How does an antibody hold a surface that is part strand and part helix, where greasy side chains lie among charges of both signs? Covering the nonpolar patches is favorable, but every polar group covered along with them gives up water and needs something in return. That is the problem posed by this site on a RelE/ParE family toxin, from a type II toxin-antitoxin system of Alphaproteobacteria.

The target sequence is: MSEVVFTATASRQWVKLAPQLRKRIGAKLEAFAQTGRGDIKKLKGQDGARLRVGDYRVIFYQESGDIVVVAVGHRRDIYD

Our starting antibody Fv is: VH: QVQLVQSGAEVKKPGSSVKVSCKASGGTFFPHEFHWVRQAPGQGLEYLGYIFPVRDLINYNEKFKGRVTITADKSTSTAYMELSSLRSEDTAVYYCARTDYLYKFGFSLYWGQGTMVTVSS VL: DVVMTQSPLSLPVTLGQPASISCRSSQSLVGDGVQNGLYWFQQRPGQSPRRLIYKVSNRASGVPDRFSGSGSGTDFTLKISRVEAEDVGVYYCMQVLEDLLTFGQGTKLEIK

Folding the sequences together gives this model.
């Protein structure tokens, strides 16, 4: 069963999100962890993927069956 | 299981530089942060900074900005810390530490064995 | 700049007796409950630090239940209910703030 874990950096980004955004993004992450489905795109030039939730992005790796979130934020901010 | 193996002890002259390596084995270099901490003889822990290779994020303790450079080589699973303009007070054991993600939002650190750097005239 | 202050700096304890170590942060850990940034490490003589407590009160794997952490805001405590000989070493609190780690000065626990 896939678990969702956050890096220290991603955790700090996560706590800055409004509570309702955390709830929405969290639900999509859990759905992806359980089903493997979601709005997923592979990152260009990197070994990782992004999950899109509206204007927000979750950047993650899969390691040993777990989903390791390395960044979360608004699409405008997450790549800068 | 994670093993962090650091480069061997070094003796340096004042004004020179040292570069300490930290090799992660066991296939766990990604996606982790690598933190650098030093401990002068008989003293406490002093933080230098970190690198998050996956995101190309680097940050330094302000005390060491201008003298410390932290890098990583993804192909060899190795993190590096270089300290320049060495002084006698830089004599210390230098540790690398890799993040260990525990339960959703928790973390801890796995520590390397340490690298003794002695700066003497 | 965040300062982490430990008390006491030296802690001689009789075997089997409790020990208590205080850690105070110059800034409160402000935020919701998703991330608590106070951690404890143990460094036995001649060894690297090892994890002990994460997120204020959670014991790391393999840490005996005689170790416990508590606290909130700026004031945190590590307790050892019954000190054993293997507990000799230096204990550090650590805080994660703005992506950087800050350590307390360390508390040296010795058996008297």
């Amino acid at each position: 069963m896939s678990e969702v874990v956050f890096t220290a950096t991603a955790s700090r980004q996560w706590v800055k999100l409004a509570p309702q955004l955390r709830k929405r993004i969290g639900a999509k992450l859990e759905a992806f962890a359980q089903t493997g489905r979601g709005d997923i795109k592979k990152l260009k030039g990197q070994d990782g993927a992004r999950l899109r939730v509206g204007d927000y992005r979750v950047i993650f790796y899969q390691e040993s069956g777990d989903i390791v979130v390395v960044a979360v934020g608004h699409r405008r901010d997450i790549y800068d | 299981q994670v093993q962090l193996v650091q480069s061997g002890a070094e003796v340096k002259k004042p004004g020179s530089s040292v570069k300490v390596s930290c090799k992660a084995s066991g296939g766990t270099f990604f996606p982790h942060e690598f933190h650098w901490v030093r401990q002068a003889p008989g003293q406490g822990l002093e933080y230098l900074g970190y690198i998050f290779p996956v995101r190309d994020l680097i940050n330094y303790n302000e005390k060491f900005k201008g003298r410390v450079t932290i890098t990583a080589d993804k192909s060899t699973s190795t993190a590096y810390m270089e300290l320049s303009s060495l002084r006698s007070e830089d004599t210390a054991v230098y540790y690398c530490a890799r993040t260990d993600y525990l339960y959703k939002f928790g973390f801890s650190l796995y520590w390397g064995q340490g690298t003794m750097v002695t700066v003497s005239s | 700049d965040v300062v982490m202050t430990q008390s006491p700096l030296s802690l001689p304890v009789t075997l089997g007796q409790p020990a208590s170590i205080s850690c105070r942060s110059s800034q409160s850990l402000v935020g919701d409950g998703v991330q608590n940034g106070l951690y404890w490490f143990q460094q036995r003589p001649g060894q690297s630090p090892r994890r002990l407590i994460y997120k204020v009160s959670n014991r790391a794997s393999g840490v005996p239940d005689r170790f416990s952490g508590s606290g909130s805001g700026t004031d945190f405590t590590l307790k050892i209910s019954r000190v054993e000989a293997e507990d000799v070493g230096v204990y550090y609190c650590m805080q994660v703030l703005e992506d950087l780690l800050t350590f307390g000065q360390g508390t040296k626990l010795e058996i008297k």

All the structures here are computed predictions, and each outcome is calculated from the modelled interface rather than measured. Heavy and light chain residues carry the prefixes H: and L:, and residues without a prefix belong to the target. Numbering runs sequentially along each chain and follows no antibody scheme. We compare each variant with the template, meaning the best design up to that point.

We begin with H:Tyr101Pro + L:Gly31Met + L:Asp99Gln, a combination predicted to stabilize the complex. In CDR-H3, the tyrosine lies against Thr7 and Val68, whereas the proline settles along Val5, Phe6 and Thr7. In CDR-L1, methionine reaches helical Val15 and Lys16 from a position that had no lasting contact. In CDR-L3, glutamine gives up the aspartate's salt bridge to Arg12. Added nonpolar contact may explain the gain, but the edits arrive together and none can claim it alone. This variant becomes the template.

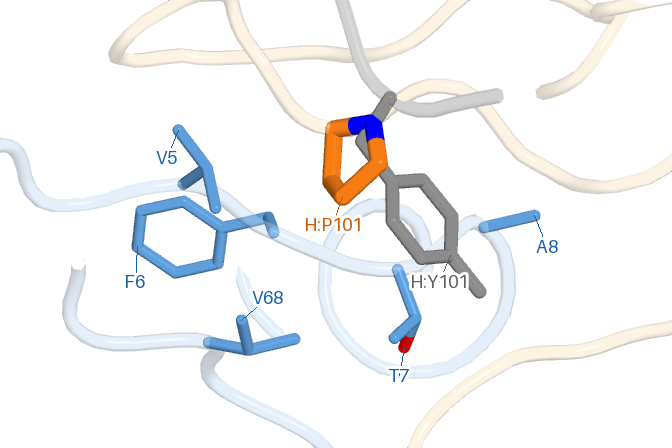
H:Tyr101Pro beside Val5, Phe6, Thr7 and Val68, with the old side chain in gray, the new one in orange and target residues in blue. Each close-up shows one of several predicted models, with close polar atoms joined by dashes; the text counts only contacts that most of the models share.

H:Arg55Lys, in CDR-H2, is predicted to be deleterious. Arginine rests on the strand residues Val70 and Ala71. Lysine keeps Ala71 and hydrogen bonds to the Ile78 backbone, but lets go of Val70. Positive charge alone seems insufficient, and the broad guanidinium group may simply cover this surface better. We keep arginine.

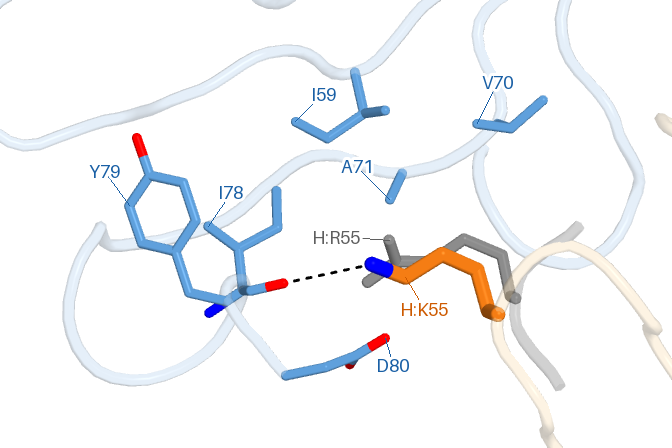
H:Arg55Lys with Val70, Ala71 and Ile78.

With H:Glu33Asn, the prediction is a large destabilization. This CDR-H1 glutamate sits against Ala8 and hydrogen bonds to both the backbone and the side chain of Thr9. Asparagine is shorter and uncharged, so it probably cannot reproduce that arrangement, although the variant's binding geometry is too uncertain to tell us. Glutamate stays.

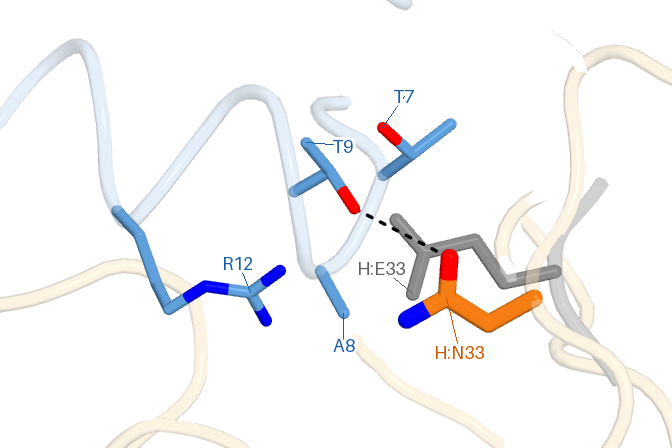
H:Glu33Asn near Ala8, Thr9 and Arg12.

L:Val96Gly, in CDR-L3, is predicted to be beneficial. Valine and glycine each only graze Arg12, so the contacts do not explain the gain. Removing a branched side chain might let the loop relax, but that is conjecture. The glycine joins the template.

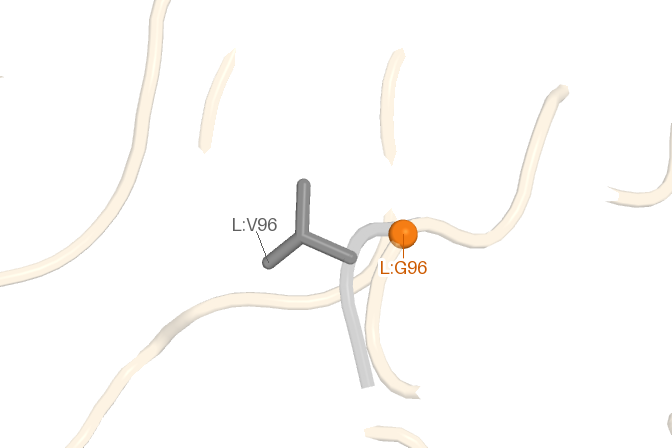
L:Val96Gly, with no target residue near enough to be drawn.

H:Phe52Asp is predicted to destabilize the complex severely. The CDR-H2 ring spans Thr7, Thr9 and Val70. Aspartate offers a hydrogen bond to Thr9 in place of all that packing, and H:Pro101 also loses touch with Thr7. A small, charged group is presumably a poor cover for these methyl-bearing side chains, and phenylalanine remains.

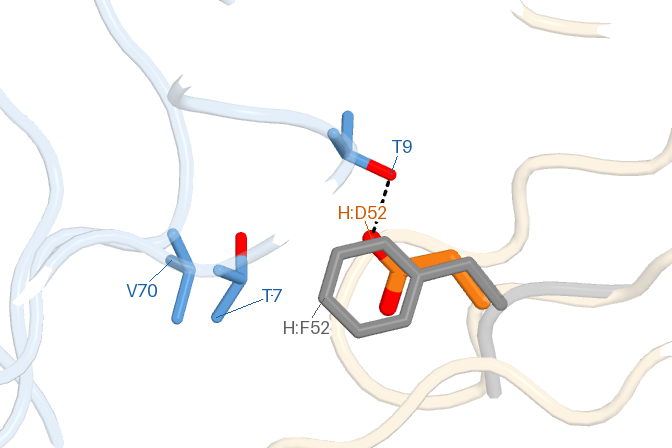
H:Phe52Asp with Thr7, Thr9 and Val70.

For L:Leu97Val, the predicted effect is neutral. Leucine in this CDR-L3 position merely brushes Arg12 and Val15, and valine brushes Arg12 alone. There appears to be little to lose by trimming it, and the template is unchanged.

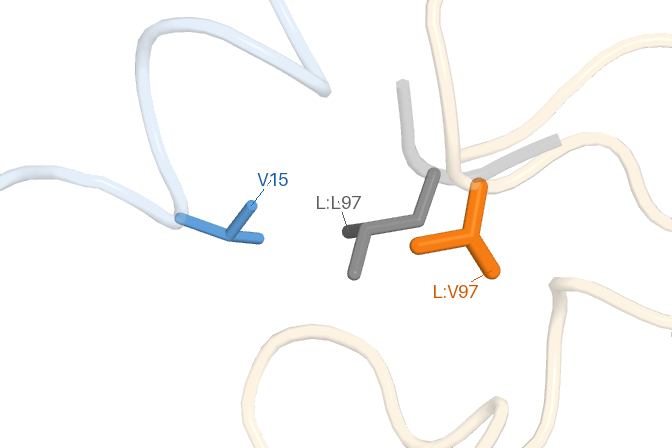
L:Leu97Val next to Val15.

H:His35Gln is predicted to leave stability about where it was. The CDR-H1 histidine has only a glancing contact with Arg12, and glutamine has no persistent partner. Elsewhere, H:Thr28 gains a hydrogen bond to Glu63 and H:Pro31 meets Tyr61 and Val70, while H:Glu33 loses its salt bridge to Arg12 and H:Pro101 leaves Thr7. These shifts may cancel. We retain histidine.

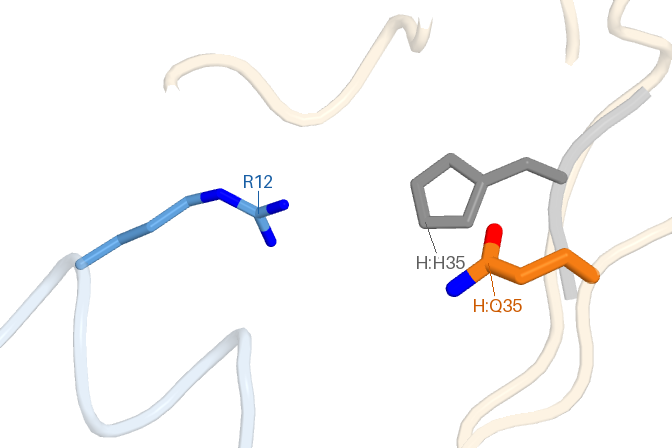
H:His35Gln near Arg12.

Next door, H:Phe34Ile is predicted to be neutral. Neither side chain engages the target consistently, which fits the lack of an effect. The edit is not carried forward.

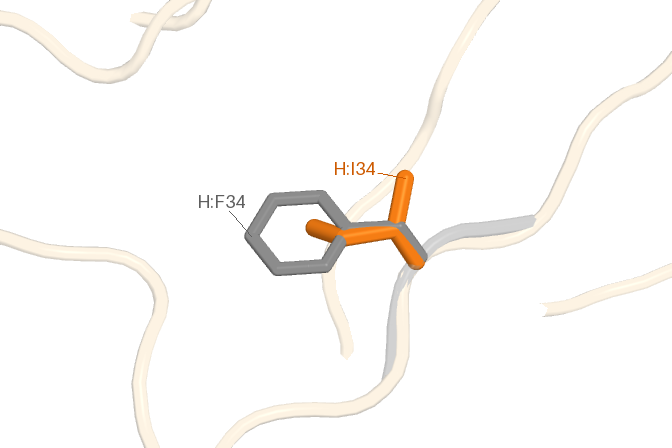
H:Phe34Ile, with the old binder laid onto the new pose and no target residue close enough to draw.

H:Pro31Phe is predicted to stabilize the complex. Proline in this CDR-H1 position contacts Thr7 and Val68, while phenylalanine spreads across Tyr61, Glu63, Val68 and Val70. Nearby, H:Thr28 picks up a hydrogen bond to Glu63. The large ring probably suits this broad, mostly nonpolar face of the strands, and the variant becomes our template.

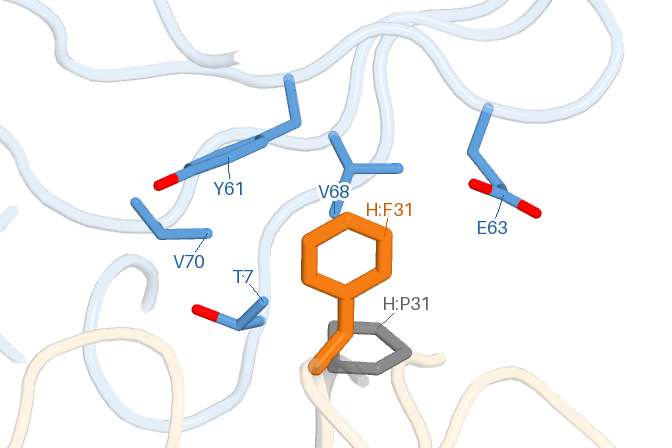
H:Pro31Phe with Tyr61, Glu63, Val68 and Val70.

L:Gln99Asp, which restores the starting residue, makes no appreciable difference to predicted stability. Aspartate lies against Arg12 where glutamine only skims it, but the original salt bridge does not return. Glutamine stays in the template.

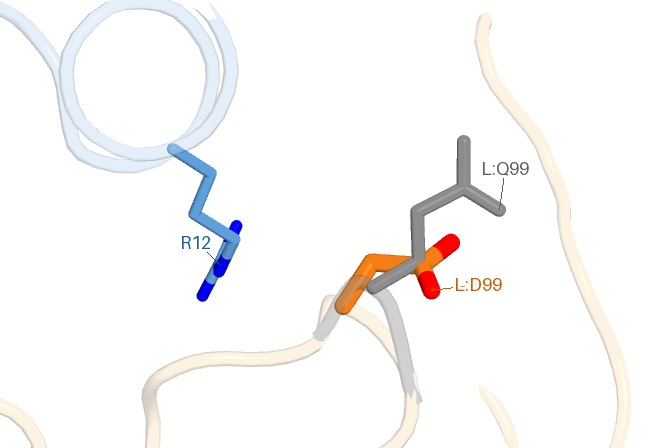
L:Gln99Asp beside Arg12.

H:Arg55Glu is predicted to be strongly deleterious. In this template, arginine covers Val70 and Ala71 and hydrogen bonds to the Ile78 backbone. The variant cannot be placed reliably on the target, so we can only reason from chemistry: glutamate is shorter, opposite in charge and unable to donate a hydrogen bond to a backbone carbonyl. We keep arginine.

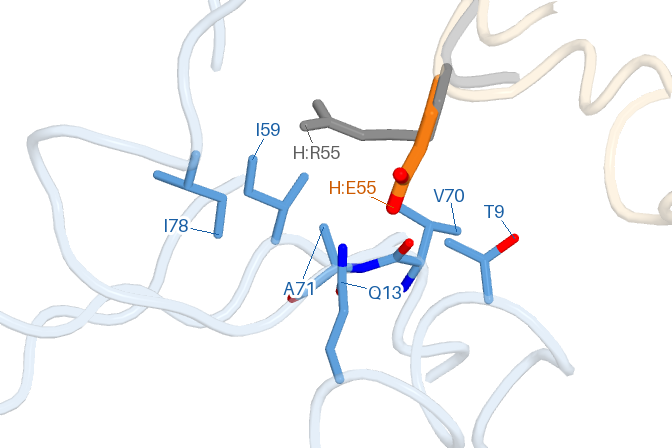
H:Arg55Glu, with the variant laid onto the earlier design's pose, near Val70, Ala71 and Ile78.

For H:Phe52Ile, a large loss of stability is predicted. Isoleucine holds on to Thr9 but misses Thr7 and Val70. The hydrogen bonds from H:Thr28 to Glu63 and from the L:Glu98 backbone to Arg12 also disappear. Taken with the aspartate result, this suggests that the position needs the ring's reach and flat shape as well as its nonpolar character. The template stands.

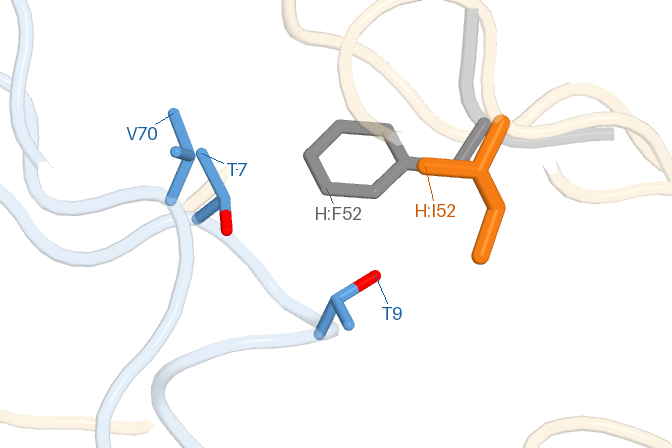
H:Phe52Ile among Thr7, Thr9 and Val70.

H:Phe30Arg, in CDR-H1, is predicted to be beneficial. Phenylalanine leans on Tyr61; arginine preserves that contact and adds a salt bridge to Asp47 in a target loop. Its long side chain seems to do the ring's job while delivering a complementary charge. We carry it forward.

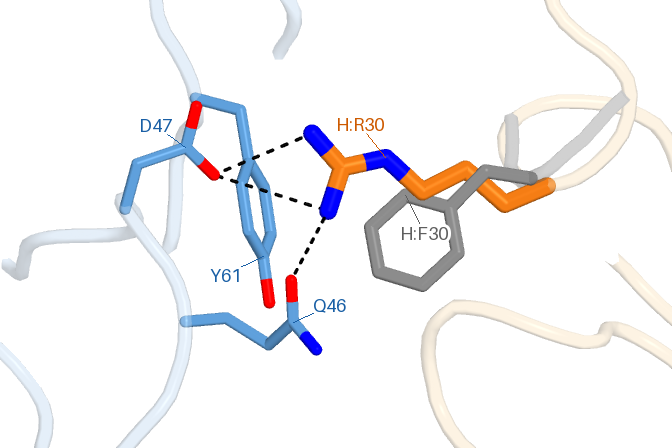
H:Phe30Arg with Gln46, Asp47 and Tyr61.

Together, L:Met31Tyr + L:Gln35Phe + L:Gln99Glu are predicted to be neutral. Tyrosine contacts Val15 where methionine contacted Lys16, and phenylalanine reaches Ser11 and Val15 from a previously idle position. Meanwhile, glutamate forfeits the hydrogen bonds that L:Gln99 now makes to Thr9 and Arg12. The set brings more aromatic surface to the helix without a net gain, and is not adopted.

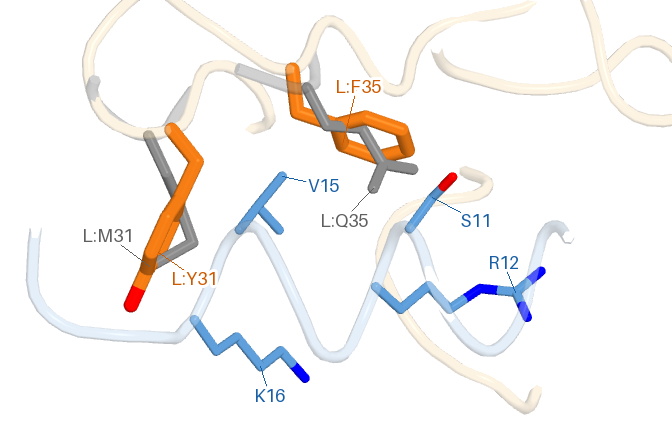
L:Met31Tyr + L:Gln35Phe alongside Ser11, Arg12, Val15 and Lys16.

On its own, L:Gln99Glu is predicted to neither stabilize nor destabilize the complex. The hydrogen bonds to Thr9 and Arg12 give way to a faint contact with Arg12. Perhaps those bonds are worth little more than bonds to water. The result also suggests that this edit was not masking a large benefit from the aromatic pair. We keep the template.

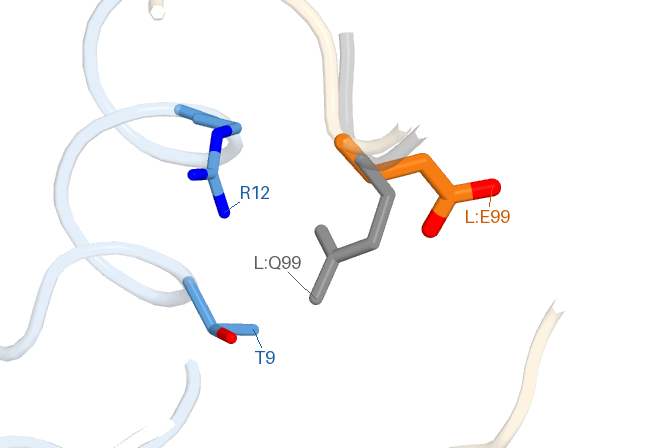
L:Gln99Glu near Thr9 and Arg12.

L:Gln99Asp, now in the template containing H:Arg30, is again predicted to be neutral. Aspartate loses the same hydrogen bonds and scarcely meets Arg12. Placing an acid near an arginine evidently does not guarantee a gain, and glutamine remains.

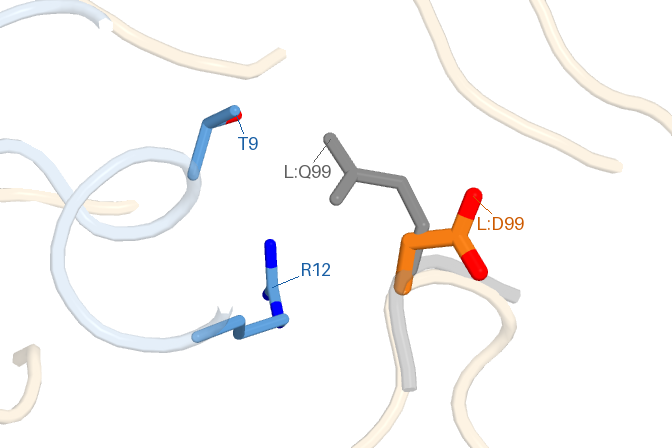
L:Gln99Asp near Thr9 and Arg12.

L:Val34Leu + L:Gln35Pro + L:Gln99Asp leaves predicted stability essentially unchanged. Leucine keeps valine's contact with Val15 and extends to Arg22. Proline, like the glutamine it replaces, has no regular partner, and aspartate again drops the hydrogen bonds to Thr9 and Arg12. This part of the light chain appears tolerant, and the edits are not kept.

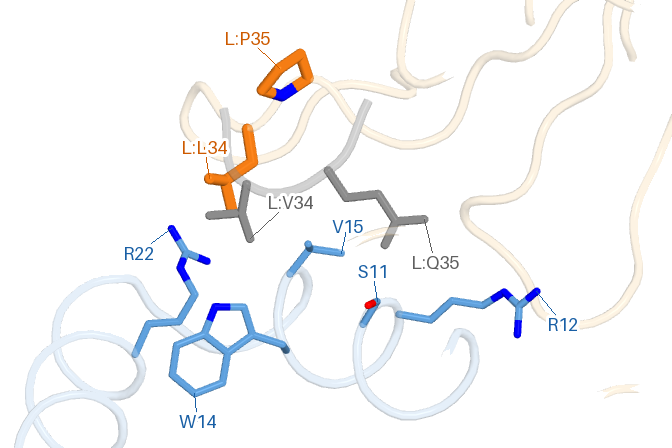
L:Val34Leu + L:Gln35Pro with Ser11, Trp14, Val15 and Arg22.

The best design therefore carries H:Phe30Arg + H:Pro31Phe + H:Tyr101Pro + L:Gly31Met + L:Val96Gly + L:Asp99Gln. Its complex is predicted to be far more stable than the starting one, and its interface is modelled with confidence.

Its sequence is: VH: QVQLVQSGAEVKKPGSSVKVSCKASGGTFRFHEFHWVRQAPGQGLEYLGYIFPVRDLINYNEKFKGRVTITADKSTSTAYMELSSLRSEDTAVYYCARTDPLYKFGFSLYWGQGTMVTVSS VL: DVVMTQSPLSLPVTLGQPASISCRSSQSLVMDGVQNGLYWFQQRPGQSPRRLIYKVSNRASGVPDRFSGSGSGTDFTLKISRVEAEDVGVYYCMQGLEQLLTFGQGTKLEIK

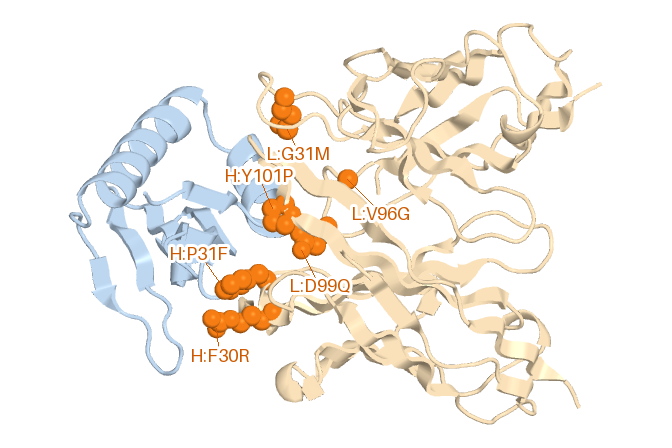
The whole final complex, with the target in pale blue, the binder in pale orange and the side chains that differ from the start as orange spheres.

So what does this target want from a binder? The predictions favor aromatic rings over the strands and adjoining loop, with H:Phe31 on Tyr61, Val68 and Val70, and H:Phe52 across Thr7, Thr9 and Val70. Around them, they favor long charged side chains that both pack and make polar bonds: H:Glu33 at Ala8, Thr9 and Arg12, H:Arg55 at Val70, Ala71 and the Ile78 backbone, and H:Arg30 at Tyr61 and Asp47. H:Phe105 on Phe6 and Trp14, and L:Asp32 paired with Arg22, also belong to the modelled interface, though no variant tests them.

The predictions also prefer L:Gly96 to valine, and support H:Pro101 and L:Met31 only as part of a combined change. L:Gln99 can give way to either acid, and the variants with bulkier CDR-L1 side chains along the helix bring no further gain. What the predictions advise against is replacing the H:Phe52 ring with a smaller side chain, exchanging H:Glu33 for a shorter neutral one, or giving up H:Arg55, even for another positive charge.